# Minibinder mutations against the giant hemoglobin AIII chain

The target is the AIII chain of a giant hemoglobin, a large oxygen-carrying assembly. The site considered here is a surface formed by several of its helices and adjoining loops.

Target sequence: YECGPLQRLKVKRQWAEAYGSGNDREEFGHFIWTHVFKDAPSARDLFKRVRGDNIHTPAFRAHATRVLGGLDMCIALLDDEGVLNTQLAHLASQHSSRGVSAAQYDVVEHSVMMGVEHEIGQNVFDKDAWQACLDVITGGIQGN

Starting binder, a helical minibinder of 87 residues: SAYIKIREWYRAVNLFLFFFEDSLSDEQAKLLYGFLNLIEEGEYEEAKKVLKELIKKLKEDPDNEDIKFLVEVLAEFKEDIEEVINQ

Predicted complex (target, then binder):
């Protein structure tokens, strides 16, 4: 997989379509949260029984806005390597003391790609470009 | 199998952290990340010990709905860890 100049522009375009603006961004966060258990079926029933309305709280909306907004900033910078690398170094310094593993970042990458694919469609979604460019972002956050 | 369920819980808790890390104190977050790292390494006996302390610390915040949810998830996770240990 390659995250070259053409892939970076494609990821930025597909992200803008999937993430949208206003209510589209909230719906994107709702999708990721509610479908996180697609790969965890045994946990799905507990999640629905206990926290079915959690995604509608101001607390969840604030959390989702901060996290997805941070990702949105990194994607916006994919065509500006110097600024992107500076931002990734800043994020790496914030996360270095928490002990977050590469495997944990892979879970997040998969969930984001599922969200984008859902919003723009399987035939449009460029999985290879997304995997490669998300690896650049999460690798930079890990200090790579 | 219980190993499959452990992988599913690992993913669920990681995504909880992705959205809700700010709801945790620094100590709670450190314990939770430490627990997940032990699960990732297959160190289930040690993970169970850390999880016991983690659940105790989380229950000190009884009115936080995000924490209540996490405690319920971790209780189910603990049962599947115990099943693996006892095999």

All structures and outcomes here are computed predictions, not measurements. Each candidate is made from the current lead and compared with it. The first lead is the starting binder, which cannot be placed on the target with confidence.

## E8P/Y10N/N14S

Introduced into the binder, E8P/Y10N/N14S lowers predicted affinity. Neither design docks reliably, so contacts offer no explanation, though proline may disturb the binder's first helix. The start remains the lead.

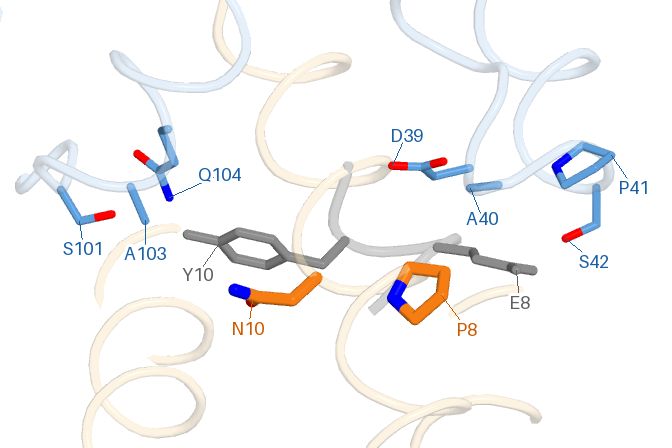
E8P and Y10N near target D39, A40, P41 and Q104, with old side chains gray, new ones orange and target residues blue. Only one of the repeated predictions is pictured each time, with dashes for its possible hydrogen bonds; only those that persist from model to model count as bonds in the text.

## Y10I/Y33D/L36F

The Y10I/Y33D/L36F variant is predicted to be the weaker binder. It removes aromatic rings from the binder's first and second helices and adds another to the second. Its placement is also uncertain, leaving the cause open, and it is dropped.

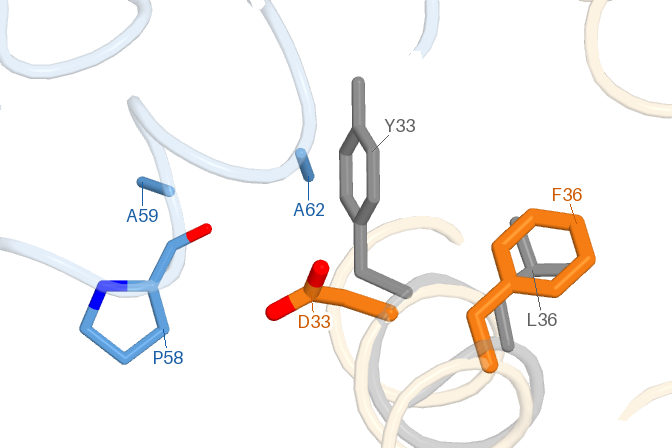
Y33D and L36F near target P58, A59 and A62, with the old binder laid onto the new pose.

## A12V/L15M/E40T

Carrying A12V/L15M/E40T, the modelled complex appears far more stable, and a defined interface emerges. On the binder's first helix, V12 meets target F37, while M15 lies against target I32, W33, V36 and S111. T40, on the second helix, only grazes target A103. A larger nonpolar group at 12 and a flexible one at 15 plausibly suit this greasy patch, but their effects are not separated. This becomes the current lead.

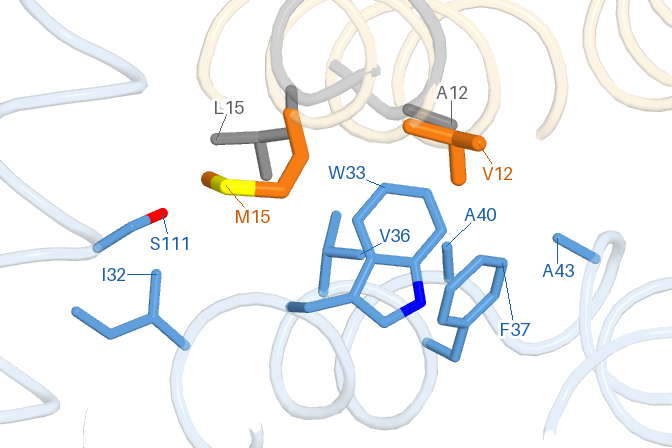
L15M and A12V with target I32, W33, V36, F37 and S111.

## W9L/M15D/E21R

Under W9L/M15D/E21R, predicted affinity drops sharply, and the binder loses its defined position. In the lead, W9 covers target S42, A43 and L46, and E21 forms a salt bridge with target R98. Burying aspartate in the nonpolar patch around binder M15 is a likely cost, though any of the mutations could contribute. The lead stays.

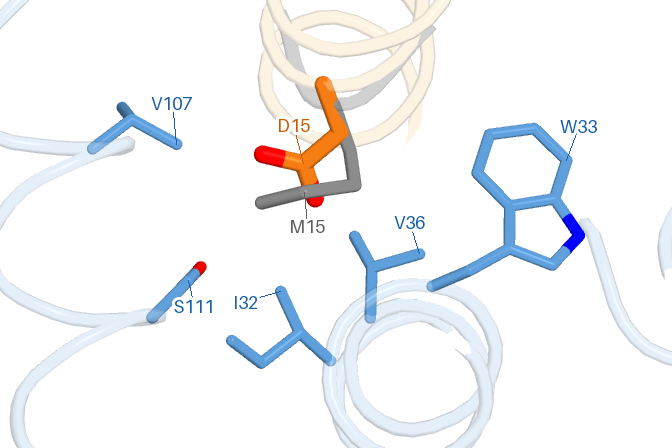
M15D laid onto the earlier pose, with target I32, W33, V36 and S111.

## W9S/F20T/K30Y

W9S/F20T/K30Y seems to hurt predicted binding badly, leaving no reliable placement. The lead's F20 sits against target W33, F60 and H63, and its K30 touches target S97 and R98. Small polar residues at 9 and 20 probably cannot replace the broad surfaces of the rings they displace. The candidate is set aside.

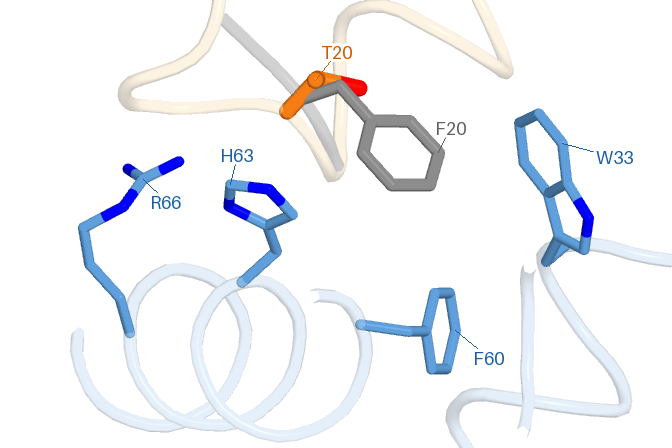
F20T laid onto the earlier pose, with target W33, F60 and H63.

## D26E/K30Y/F69D

Modelling suggests that with D26E/K30Y/F69D the binder loses much of its affinity, along with a settled pose. In the lead, D26 pairs with target R98, and F69 reaches from the fourth helix to target W33, F37 and V50. D26E preserves the charge, whereas F69D brings charge to a hydrophobic cluster and seems the likelier problem. K30Y cannot be excluded. None is kept.

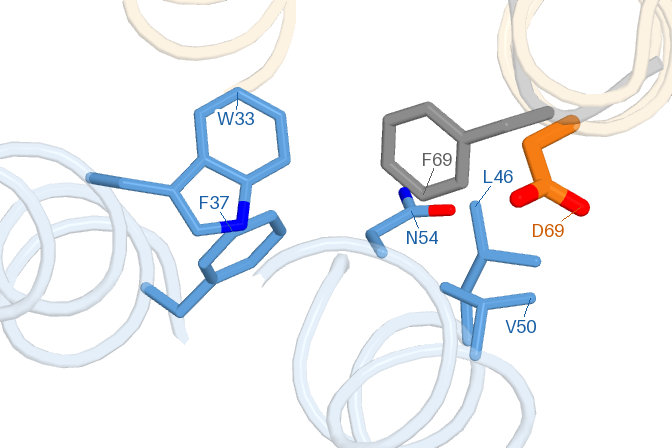
F69D laid onto the earlier pose, with target W33, F37, L46 and V50.

## V12I/F16L/F19M

With V12I/F16L/F19M, predicted affinity is severely compromised, and docking becomes uncertain. The lead's V12 touches target F37 and its F16 touches target W33. Its F19 fills a pocket lined by target G29, I32, W33, F60, A64 and V67. Every replacement is still hydrophobic, which suggests that shape matters too. The lead is unchanged.

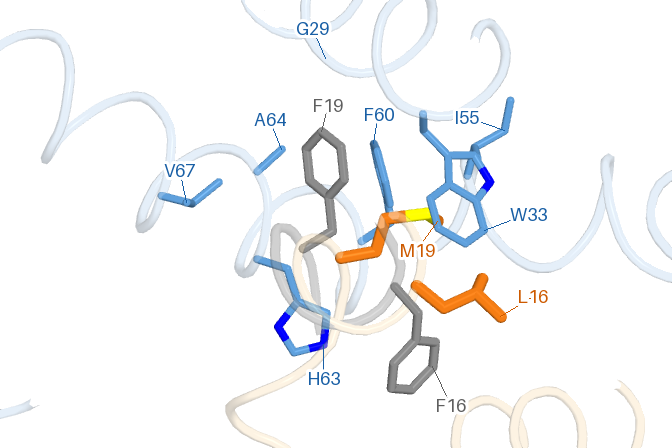
F19M and F16L laid onto the earlier pose, with target W33, F60, A64 and V67.

## Y10Q/F19L

The Y10Q/F19L variant is expected to bind far more weakly and has no dependable pose. It replaces the binder tyrosine lying against target V107 and shrinks the pocket residue at 19. The loss could come from either mutation or from their combination in this lead. It is not carried forward.

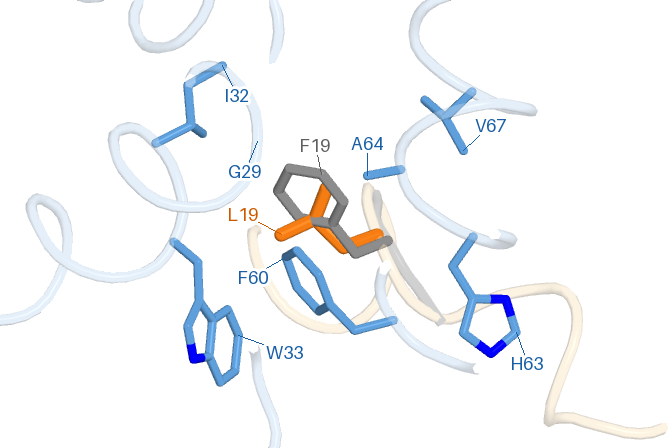
F19L with target I32, W33, F60, H63, A64 and V67.

## N14L/D22N/A29V

The predicted complex appears less stable with N14L/D22N/A29V. Binder L14 meets target Q104 and V107, just as asparagine does. N22 stays beside target R66 but cannot form the salt bridge, and V29 loses alanine's contact with target R98. The bridge from binder D26 to R98 also goes, as do the contacts of binder Y10 with target V107 and M15 with target I32. Weaker charge pairing may contribute. The lead stands.

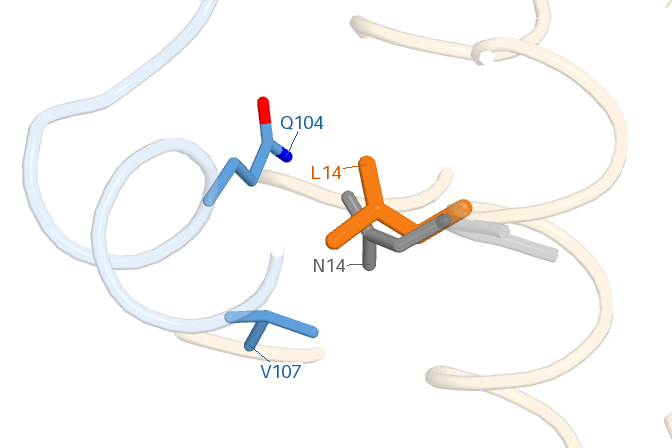
N14L with target Q104 and V107.

## N14F/F19S/L24K

Computed affinity goes down steeply under N14F/F19S/L24K, and no clear pose survives. Binder L24 is a loop residue without a lasting target contact. Serine at 19 would leave the hydrophobic pocket largely empty, and phenylalanine at 14 may crowd target Q104 and V107. The candidate is discarded.

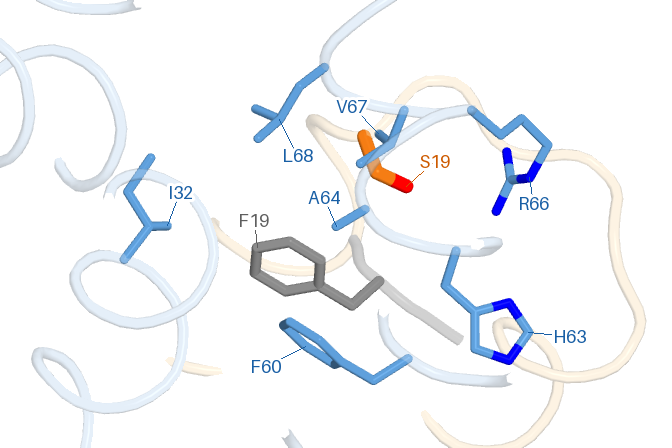
F19S laid onto the earlier pose, with target I32, F60, A64 and V67.

## N14T/F16I

N14T/F16I seems to help predicted binding greatly. Both positions keep their partners: target Q104 and V107 for T14, and target W33 for I16. The differences lie nearby. Binder V12 gains target V36, binder M15 trades target I32 and W33 for V107 and V108, and binder F18 leaves target V67. The compact, branched side chains may let the helix seat differently, though neither is tested alone. This becomes the current lead.

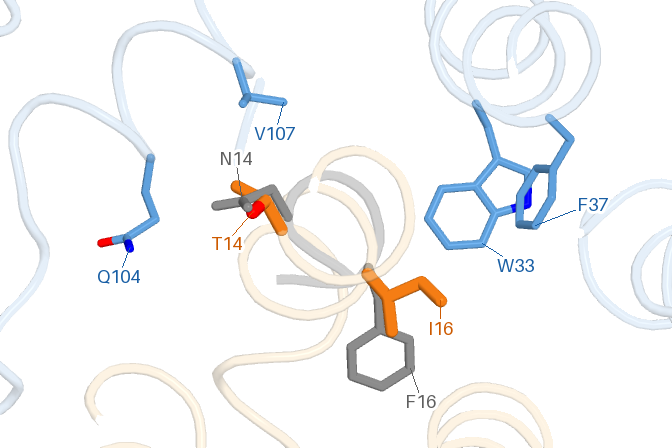
N14T and F16I with target W33, F37, Q104 and V107.

## I4E/M15L

Modelling suggests that the binder loses affinity upon I4E/M15L. Binder position 4 makes no persistent target contact either way. M15 reaches target V36, V107, V108 and S111, whereas L15 meets only I32 and V36. Methionine's longer, unbranched chain probably spans this gap between target helices better. The lead keeps it.

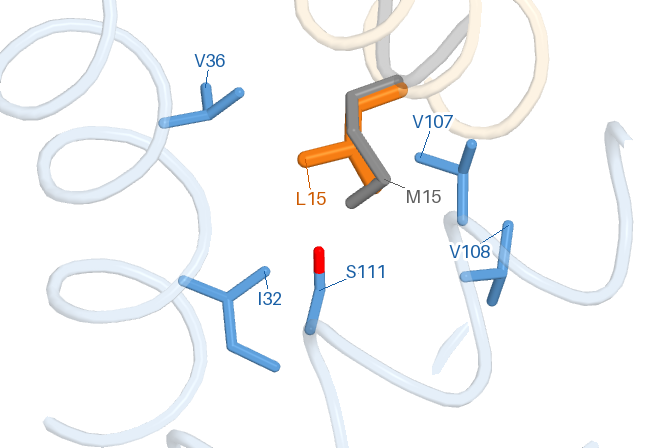
M15L with target I32, V36, V107, V108 and S111.

## V12A/F18I/F20M

Introducing V12A/F18I/F20M gives a much lower predicted affinity. Binder A12 only brushes target V36, F37 and A40. I18 keeps the backbone hydrogen bond to target R66 and touches V67 and V108, but gives up the ring's contacts with V100, Q104 and Y105. M20 loses target W33 and scarcely reaches H63. The smaller side chains appear to underfill the interface, despite new contacts from binder K5 and I16. None is retained.

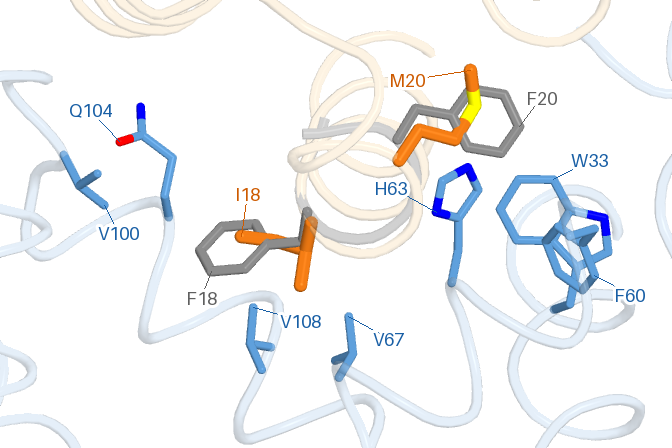
F18I and F20M with target W33, H63, V67, V100, Q104 and V108.

## R11Q/M15R/F69S

The R11Q/M15R/F69S variant is predicted to be by far the weaker binder, with no trustworthy placement. The lead's R11 hydrogen-bonds to the backbone of target D39 and leans on V107, and glutamine may be too short to do both. M15R puts charge among the target's valines, while F69S withdraws a ring from target W33, F37, L46 and V50. Each is a plausible cost, and the lead stays.

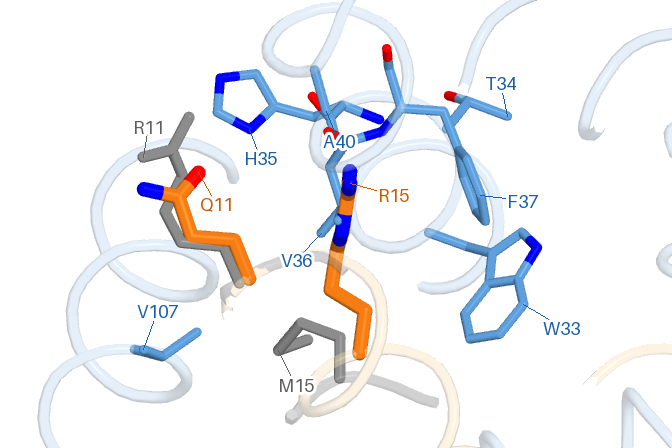
M15R and R11Q laid onto the earlier pose, with target W33, V36, F37 and V107.

## I4E/E21R/K30R

Carrying I4E/E21R/K30R, the complex appears more stable in the prediction. Binder R21 rests against target S96, giving up glutamate's salt bridges to R66 and R98. Neither E4 nor R30 holds a target contact, although K30 touches target S97 in the lead. Binder Y33 gains a hydrogen bond to the backbone of target S96, while binder D26, A29 and Y33 all let go of R98. These contacts do not readily explain the gain.

The candidate becomes the current lead. Its success suggests that E21R and I4E were not the main faults in their earlier combinations.

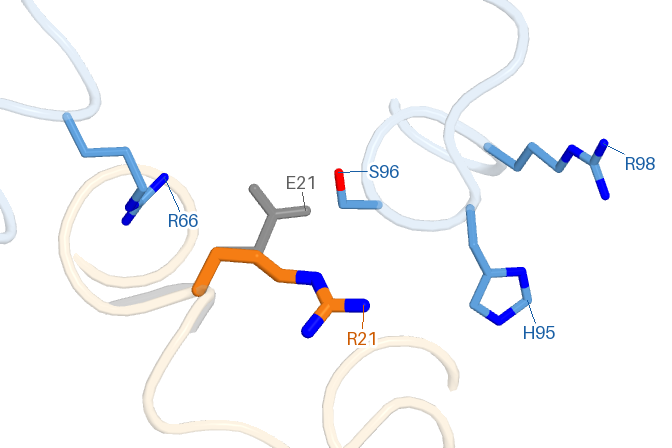
E21R with target R66, H95, S96 and R98.

## Y10M/F19I/E72Q

Under Y10M/F19I/E72Q, expected affinity falls a long way. Binder M10 loses tyrosine's contact with target V107. I19 touches target W33, F60 and H63, but no longer reaches I32, A64 or V67, and the backbone hydrogen bonds to H63 and R66 disappear. Q72 loses the salt bridge to target R49, which binder E76 takes up. A poorer pocket fit is one plausible cause. The lead is unchanged.

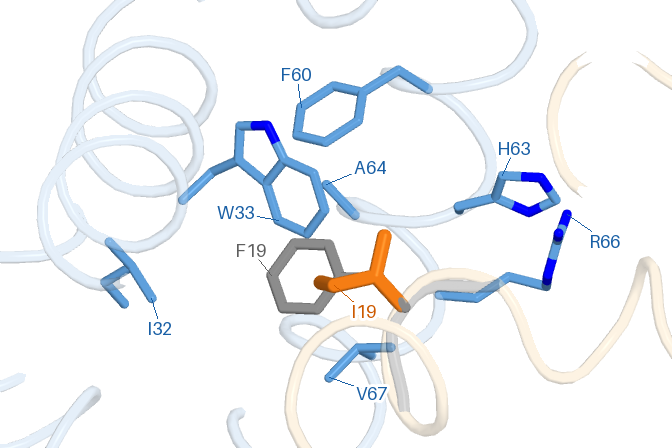
F19I with target I32, W33, F60, H63, A64, R66 and V67.

## T14N/M15L/I16F

T14N/M15L/I16F, which restores the starting residues at these positions, seems very harmful to predicted binding. Binder N14 and F16 keep the same partners, but L15 touches target W33 and S111 in place of the valines. Binder F18 shifts toward target V67 and L68, losing V100, Q104 and its backbone bond to R66. Positions 14 to 16 therefore appear to influence how their neighbours sit. The lead stands.

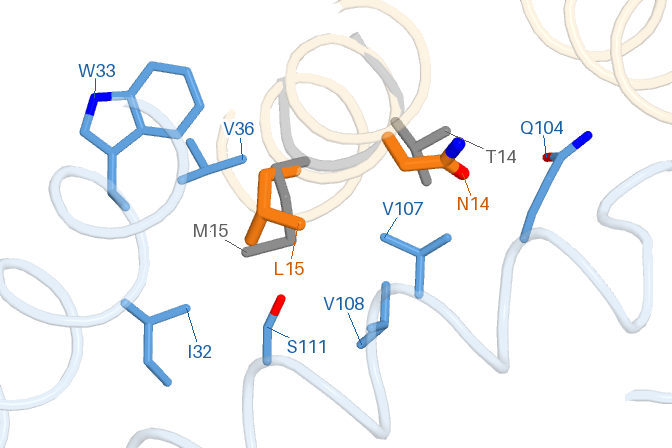
M15L and T14N with target W33, V36, Q104, V107, V108 and S111.

## K5L/F19Y/F20Y

Modelling suggests a large loss of affinity upon K5L/F19Y/F20Y, and the pose becomes unreliable. The lead's K5 touches target S42. Each tyrosine adds a hydroxyl to a ring that sits against target W33, where the extra group may lack room or a hydrogen-bond partner. The candidate is dropped.

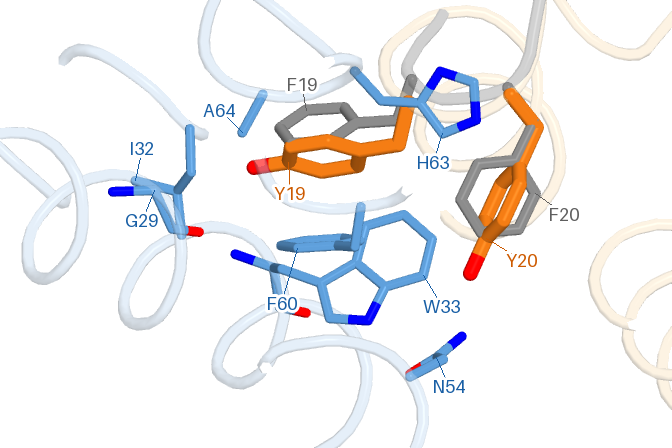
F19Y and F20Y laid onto the earlier pose, with target I32, W33, F60 and H63.

## F19L/Y33N

Introduced into the binder, F19L/Y33N improves predicted affinity. L19 gives up target I32 and F60 but retains W33, A64, V67 and the backbone hydrogen bonds to H63 and R66. Binder N33 stays against target G99 and V100, moves its hydrogen bond from the backbone of S96 to that of R98, and also bonds to Q104. Binder N37 loses its own bond to Q104, and W9 leaves target L46.

Asparagine's amide plausibly suits this loop edge. F19L fared poorly alongside Y10Q in an earlier lead, so leucine's value may depend on context. Both mutations are kept.

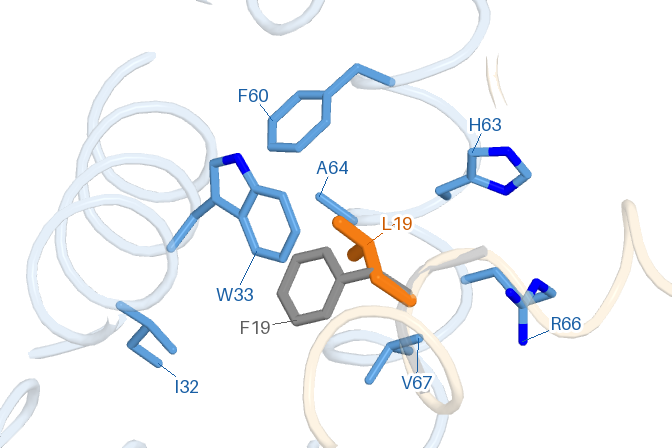
F19L with target I32, W33, F60, H63, A64, R66 and V67.

## The resulting design

The best design overall carries I4E/A12V/N14T/L15M/F16I/F19L/E21R/K30R/Y33N/E40T. It has a confidently modelled interface and is predicted to bind far better than the start.

Final sequence: SAYEKIREWYRVVTMILFLFRDSLSDEQARLLNGFLNLITEGEYEEAKKVLKELIKKLKEDPDNEDIKFLVEVLAEFKEDIEEVINQ

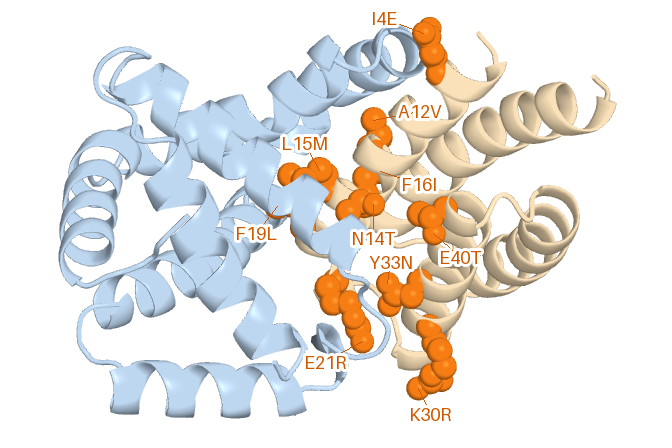
The whole final complex, with the target pale blue, the binder pale orange and side chains that differ from the start as orange spheres.

## What the target wants from a binder

The predictions favor a first helix with a closely fitted hydrophobic face. Because mutations came in groups, preferences at single positions are inferences. Binder V12 meets target F37, and M15 spans target V36, V107 and V108. Compact T14 and I16 flank it, against target Q104/V107 and W33 respectively. Position 19 takes phenylalanine or, in the final context, leucine, against target W33, A64 and V67.

Aromatic residues are favored around this core: binder F18 against target V100, Y105 and V108, F20 against W33 and H63, and F69 against W33, F37 and V50. Binder W9 and Y10 add cover at target S42/A43 and V107.

The rim suits polar side chains. Binder E8 hydrogen-bonds to target S42, R11 to the backbone of D39, S23 and D66 to H63, D26 to H95, and N33 to the R98 backbone and Q104. Binder D22 forms a salt bridge with target R66, while bridges to R98 appear dispensable.

The predictions argue against charge or leucine at binder position 15, small polar residues at 19, 20 or 69, and tyrosines at 19 and 20. They also discourage trimming 12, 18 and 20 together. Hydrophobicity alone is not enough at 19, where candidates with methionine or isoleucine both fare badly.